A loop tyrosine, flanked by acidic side chains, marked the binding site on the target, a DUF4240 domain-containing protein from Planctomycetia. The binder was a 70-residue miniprotein with an N-terminal loop and three helices. All structures and binding effects described here were predicted by computation, and none was measured.

Target sequence (possibly one domain of the protein): MTIDEFWNHIKATKRRDLDEHVERLINRLAKLPPDEILDFEHWWQASSAQAYRWNLWGAAYLINGGCSDDGFMDFRSWLMLQGQKVFDAALANPDSLADLKVEEDEASCECYPATRAWFQATGQDDDYAALDAARKARHPTTQEELARGAPEPTGENWDFDDEGEMRKRLPRLARMYLDRD

Starting binder: RYRFGGILFTSREDELLGIQYQRLELRLGKDHPAEQAAVARRRRQRRIGDREEWIAVLRELIAELREVLA

Predicted complex (target, then binder):
């Protein structure tokens, strides 16, 4: 699976309702060969890693009213589900997310599309030993990188509770989420 | 604890519990009051709670929704 095919699966399944989008994506992926599902997971992990940036975390903090480590993982999952155009624009400038006018605390998706699709396709529900073995066989370098852990987010960190810094760095999002009447 | 460029994996149990919970959510459907209550509680805990508290909430929700579906 290429990176273009990865984004096409997300685009082809997109729905206004996020939960419906996720379920349609899982059902589409589950029809693929199991190794293709693992390739989708690889690109999902790579794209999520690319978005591991302090400025995007600041955007998640404004939109969702706070954002833990796990919250930021769910935000990046939500961001990928918006599609390649939105994802690339947010990487270039997180303030572009103001264009979406997201409802407070709605830029989040705790979802496991590749894992769920792989279990559905193989019939090996909840067999994480089989899944881990397949992950290592298909993407050994990625699994070695995951085992080593990740550094801190890229870019400049700031205090997300400092409204002055938020207005300076993310002026459109700050106006939208801090300046509520 | 694993991080791949900002992907945090603290245990396979976290992912397993999340998937088990989501399957129960789907079986109940979005119009069921128990599903609506569970979603709200899970989202609040996931957003701001720590990992251990989140796992504990997931275990409670799984048990509650299984009882509703029984």

The first mutant had threonine in place of Asp14 in binder helix 1, and its modelled interaction was stronger than that of the start. Both side chains only grazed the target's loop tyrosine, Tyr112, so direct contact did not explain the gain. Removing a negative charge near an acidic target may have helped. This mutant became the running best.

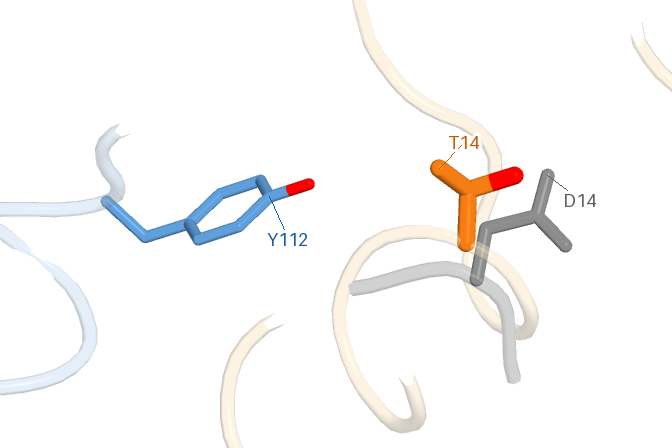
Threonine (orange, new) in place of Asp14 (gray, old), with Tyr112 (blue, target). The close-ups each come from a single predicted structure, whose polar contacts are dashed; the description keeps to bonds found in a majority of the models.

Proline in place of Thr10 in the binder loop, with arginine in place of Glu35 in helix 2, raised computed binding, and both were kept. Proline lay against target Met73 and Tyr112, as threonine had, while neither residue at position 35 held a steady contact. A stiffer loop or a more positive charge could have been responsible, but the two were not separated.

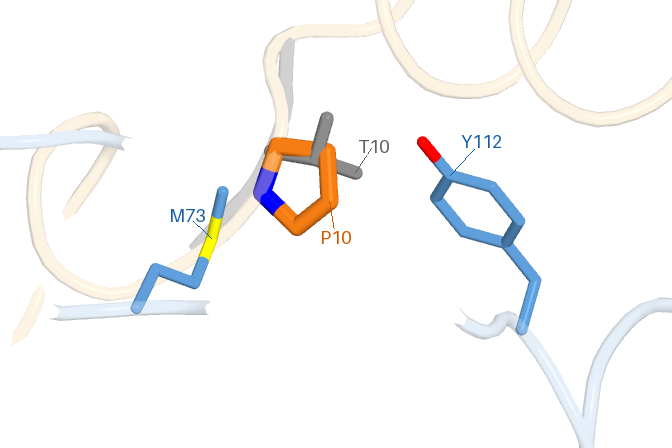
Proline in place of Thr10, with target Met73 and Tyr112.

With tyrosine in place of Ile7 in the loop and threonine in place of Leu16 in helix 1, the predicted effect was positive. Isoleucine had touched target Tyr52 and Asp69; tyrosine met Tyr52 and Ala150, and its backbone hydrogen-bonded to Arg76. Binder Leu8 and Phe9 also found new contacts, while position 16 stayed against target Tyr128. The ring may have seated the loop better, although neither replacement was tested alone. Both were carried forward.

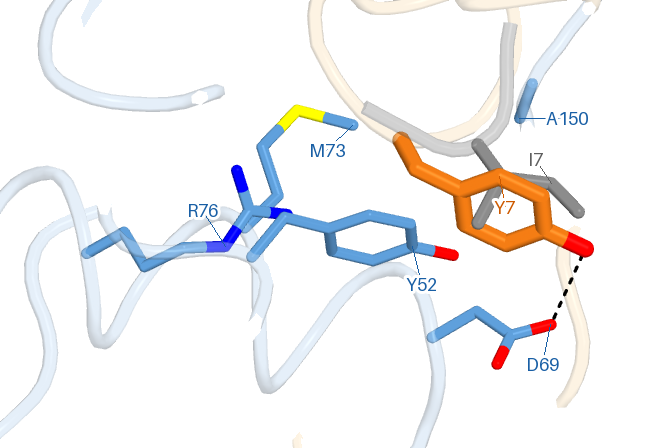
Tyrosine in place of Ile7, with target Tyr52, Asp69, Arg76 and Ala150.

Histidine in place of Arg43 in helix 2 and arginine in place of Trp54 in helix 3 made the design more likely to bind, by the model. Histidine preserved a hydrogen bond to the backbone of target Asp105, rested against that residue and added a hydrogen bond to Glu106. Where tryptophan had leaned on target Glu110, arginine formed salt bridges with Asp74 and Glu110, plausibly a better match for this acidic patch. The pair entered the running best.

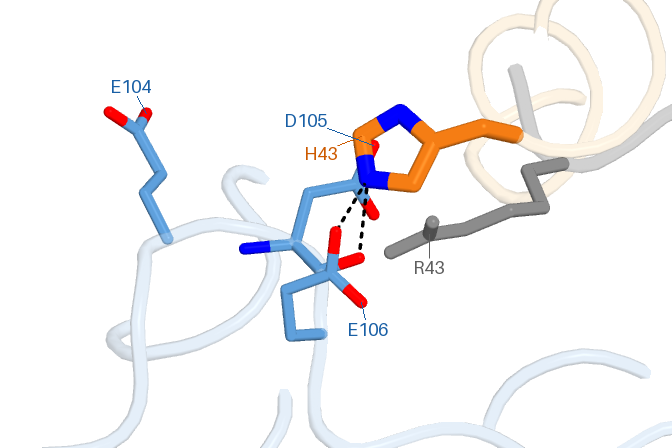
Histidine in place of Arg43, with target Glu104, Asp105 and Glu106.

Arginine in place of Glu25 in helix 1 strengthened the modelled interaction. The glutamate had sat close to the like charge of target Asp19, whereas arginine formed a salt bridge with it. Turning repulsion into attraction was the likely cause, and the replacement was retained.

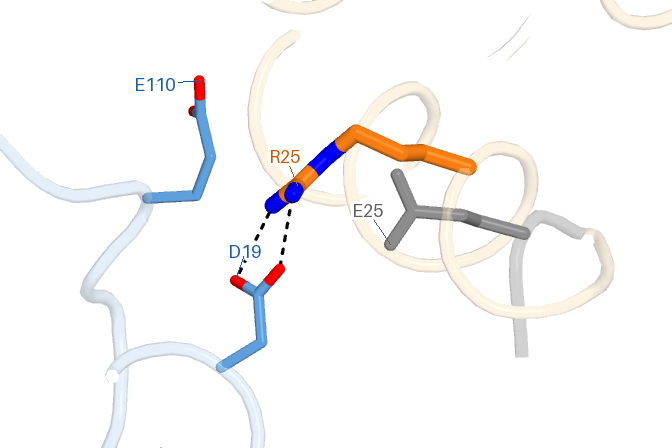
Arginine in place of Glu25, with target Asp19 and Glu110.

The next mutant carried glycine in place of Tyr7 and alanine in place of Leu61, and computed binding fell sharply. Tyrosine had fitted against target Ala49, Tyr52, Ala150 and Pro151, but glycine made only glancing contact. Position 61, in helix 3, had no steady target contact in either form, though shortening it could have disturbed the binder's fold. The missing ring was the more visible explanation. Neither replacement was kept.

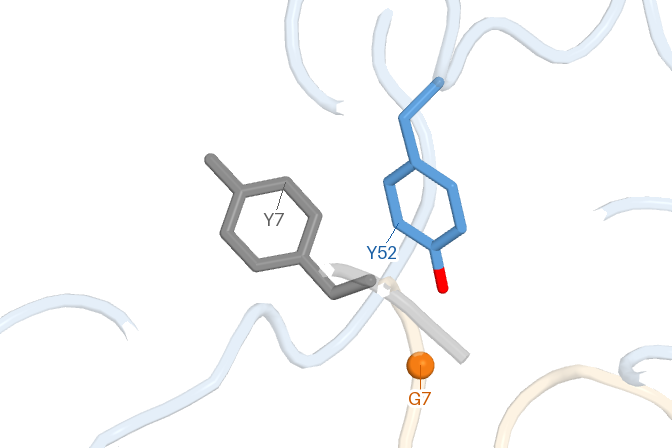
Glycine in place of Tyr7 near target Tyr52, with the old binder laid onto the new pose.

Alanine in place of Leu26 in helix 1 left computed binding essentially unchanged. Leucine's contacts with target Asp19 and Glu23 disappeared, suggesting that a hydrophobic side chain gained little from these acidic neighbours. The running best retained leucine.

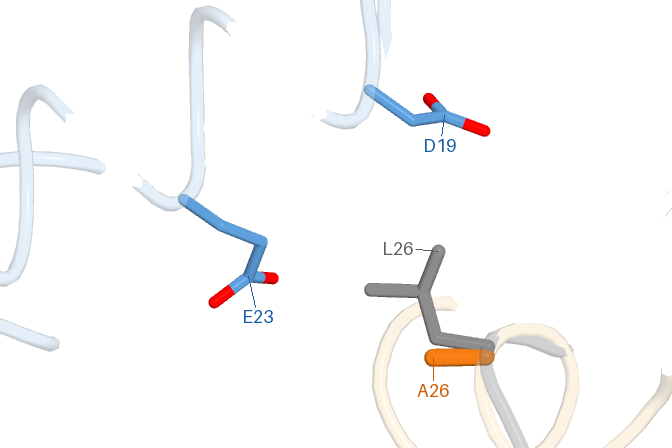
Alanine in place of Leu26, with target Asp19 and Glu23.

For methionine in place of Arg1 and serine in place of Pro10, both in the loop, the predicted effect was negative. Arginine's salt bridges to target Asp159 and Asp161 gave way to a backbone hydrogen bond with Asp159. Serine still touched target Met73, but binder Tyr7 lost contact with target Ala49 and Tyr52. Lost charge pairing, a looser loop or both may have mattered, and the mutant was set aside.

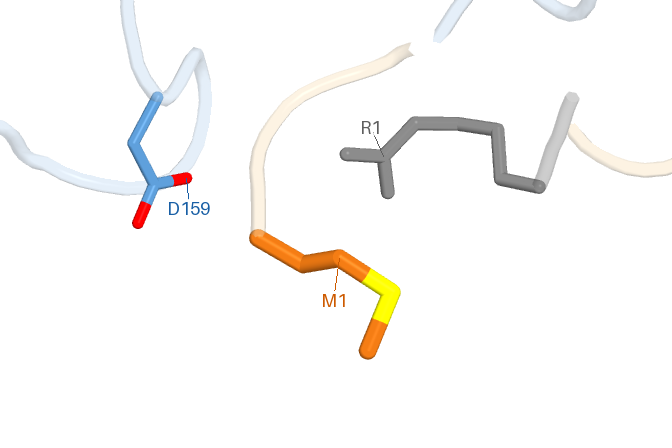
Methionine in place of Arg1 near target Asp159, with the old binder laid onto the new pose.

Proline in place of Gly5 in the loop, together with glutamate in place of Arg12 in helix 1, weakened the modelled interaction. Position 12 stayed against target Tyr128, but its salt bridge with Asp132 became a meeting of like charges. That probably outweighed any relief from removing a positive charge beside target Arg135. Position 5 only brushed the target either way, although proline might have strained the loop. Both were dropped.

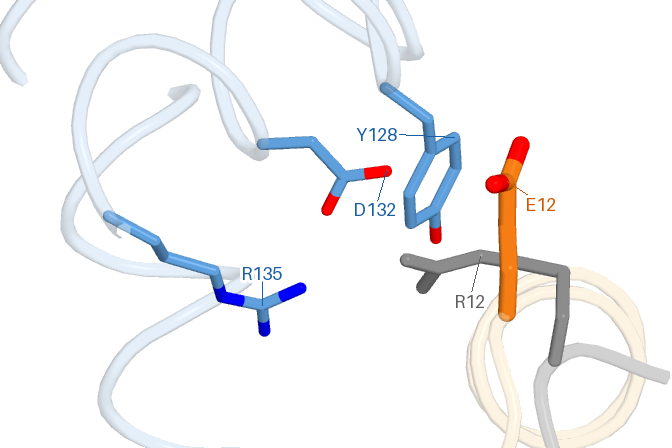
Glutamate in place of Arg12, with target Tyr128, Asp132 and Arg135.

With lysine in place of Arg35 in helix 2, the design was less likely to bind, by the model. Although it had lacked a steady partner when introduced, this arginine formed a salt bridge with target Asp19 in the running best. Lysine held no steady contact, suggesting that arginine's reach and broad guanidinium group mattered beyond charge. Arginine stayed.

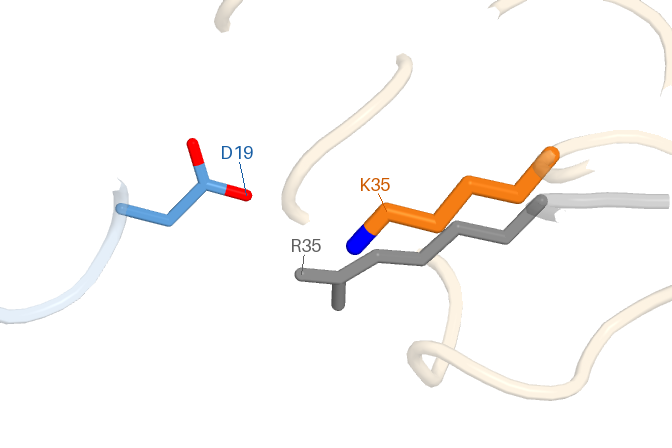
Lysine in place of Arg35, with target Asp19.

Glutamine in place of Arg3 in the loop and lysine in place of Arg25 in helix 1 had a strongly negative predicted effect. Position 3 lost only a faint contact with target Trp57, and lysine preserved the salt bridge to Asp19, so local contacts did not account for so large a drop. Elsewhere, binder Tyr21 and Gln22 stopped resting against target Glu110. The running best was unchanged.

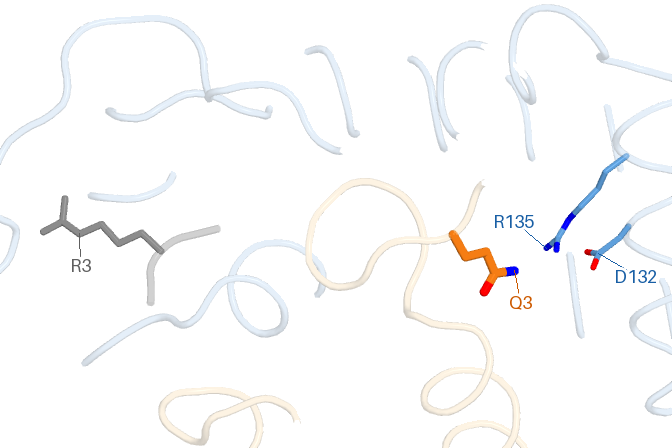
Glutamine in place of Arg3, with target Asp132 and Arg135 and the old binder laid onto the new pose.

Asparagine in place of Tyr21 in helix 1 made the modelled interaction much weaker. The tyrosine had lain against target Glu110, whereas the shorter asparagine found no steady partner. Binder Gly6 and Phe9 also lost contacts, so the ring may have helped to position the wider interface. Tyrosine was retained.

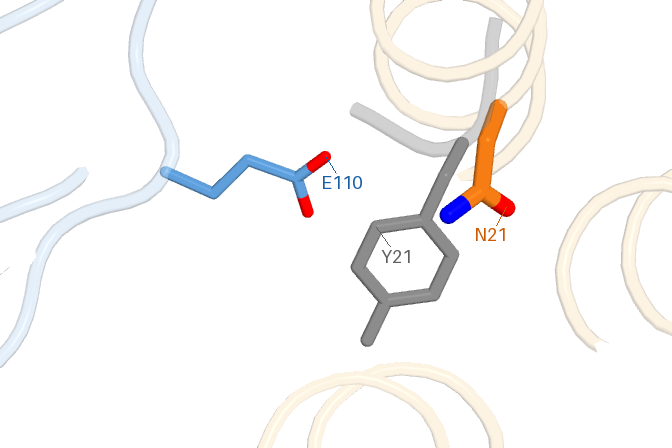
Asparagine in place of Tyr21, with target Glu110.

With threonine in place of Phe9 in the loop, computed binding went down steeply. Phenylalanine had spanned target Glu41, Gln45, Arg135 and Leu146, while threonine reached only Gln45 and Leu146. A small polar side chain apparently could not cover the same surface, and it was not adopted.

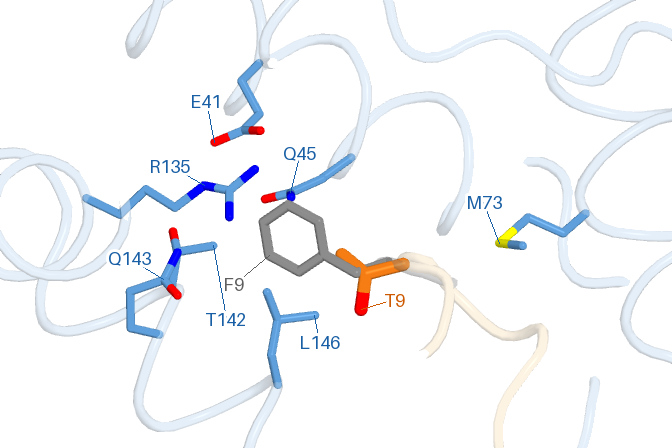
Threonine in place of Phe9, with target Glu41, Gln45, Arg135 and Leu146.

A mutant with tryptophan in place of Tyr7 and methionine in place of Arg25 was far less likely to bind, by the model. Tryptophan kept the backbone hydrogen bond to target Arg76 but lay against Asp69, away from tyrosine's partners. Neutral methionine lost the salt bridge to target Asp19, and the binder shifted on the target. Either replacement could have caused the drop, and neither was kept.

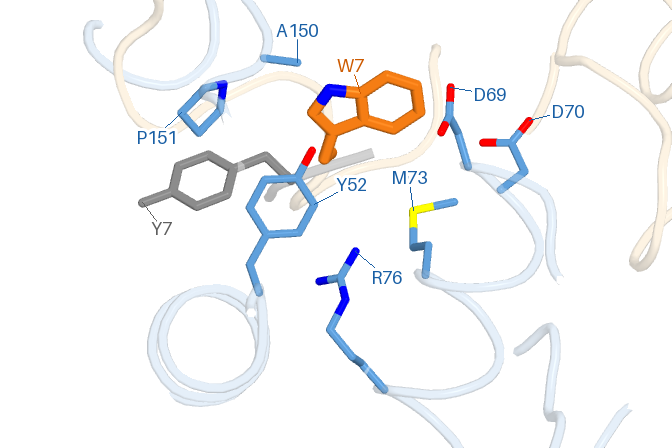
Tryptophan in place of Tyr7, with target Tyr52, Asp69, Arg76, Ala150 and Pro151.

Phenylalanine in place of Pro10 in the loop and methionine in place of Glu15 in helix 1 greatly lowered computed binding. Phenylalanine touched target Tyr112 as well as Met73. Methionine lay against target Tyr112, Thr115 and Tyr128, but lacked glutamate's hydrogen bond to Thr115 and salt bridge with Arg135. The binder moved, and its Tyr7 lost much of its packing. Added hydrophobic contact apparently did not offset these losses, and the pair was discarded.

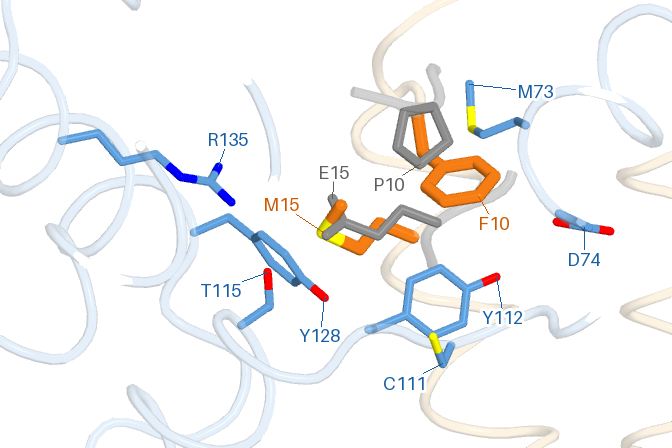
Methionine in place of Glu15 and phenylalanine in place of Pro10, with target Met73, Tyr112, Thr115, Tyr128 and Arg135.

The best design overall was the fifth mutant, which combined Tyr7, Pro10, Thr14, Thr16, Arg25, Arg35, His43 and Arg54. Its interface was predicted with confidence, and its modelled interaction was far stronger than that of the start.

Final binder: RYRFGGYLFPSRETETLGIQYQRLRLRLGKDHPARQAAVARRHRQRRIGDREERIAVLRELIAELREVLA

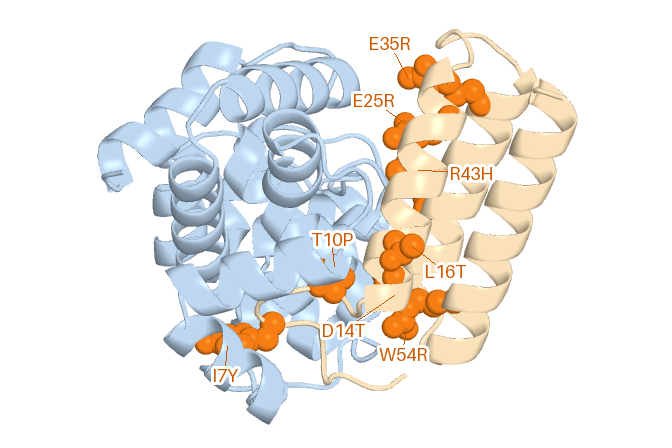
The final complex, with the target pale blue, the binder pale orange and side chains that differ from the start as orange spheres.

The predictions favored a binder that met this target's acidic patches with arginine: Arg25 and Arg35 at target Asp19, Arg1 at Asp159 and Asp161, and Arg12 at Asp132. Single replacements supported only the first two directly. Binder Arg42, Arg46, Arg47, Arg51 and Arg54 extended the pattern across target Asp69, Asp70, Asp74, Asp105 and Glu110. Binder Glu15 supplied the opposite charge where the target offered Arg135.

The predictions also favored aromatic rings at binder Phe9, against target Gln45 and Leu146, and at binder Tyr21, against target Glu110. Paired replacements pointed less firmly to tyrosine at position 7 and proline at position 10, while position 26 tolerated alanine. The choices to avoid, by the model, were small side chains at the aromatic positions, acidic residues facing target Asp19 or Asp132, and lysine as a substitute for binder Arg35.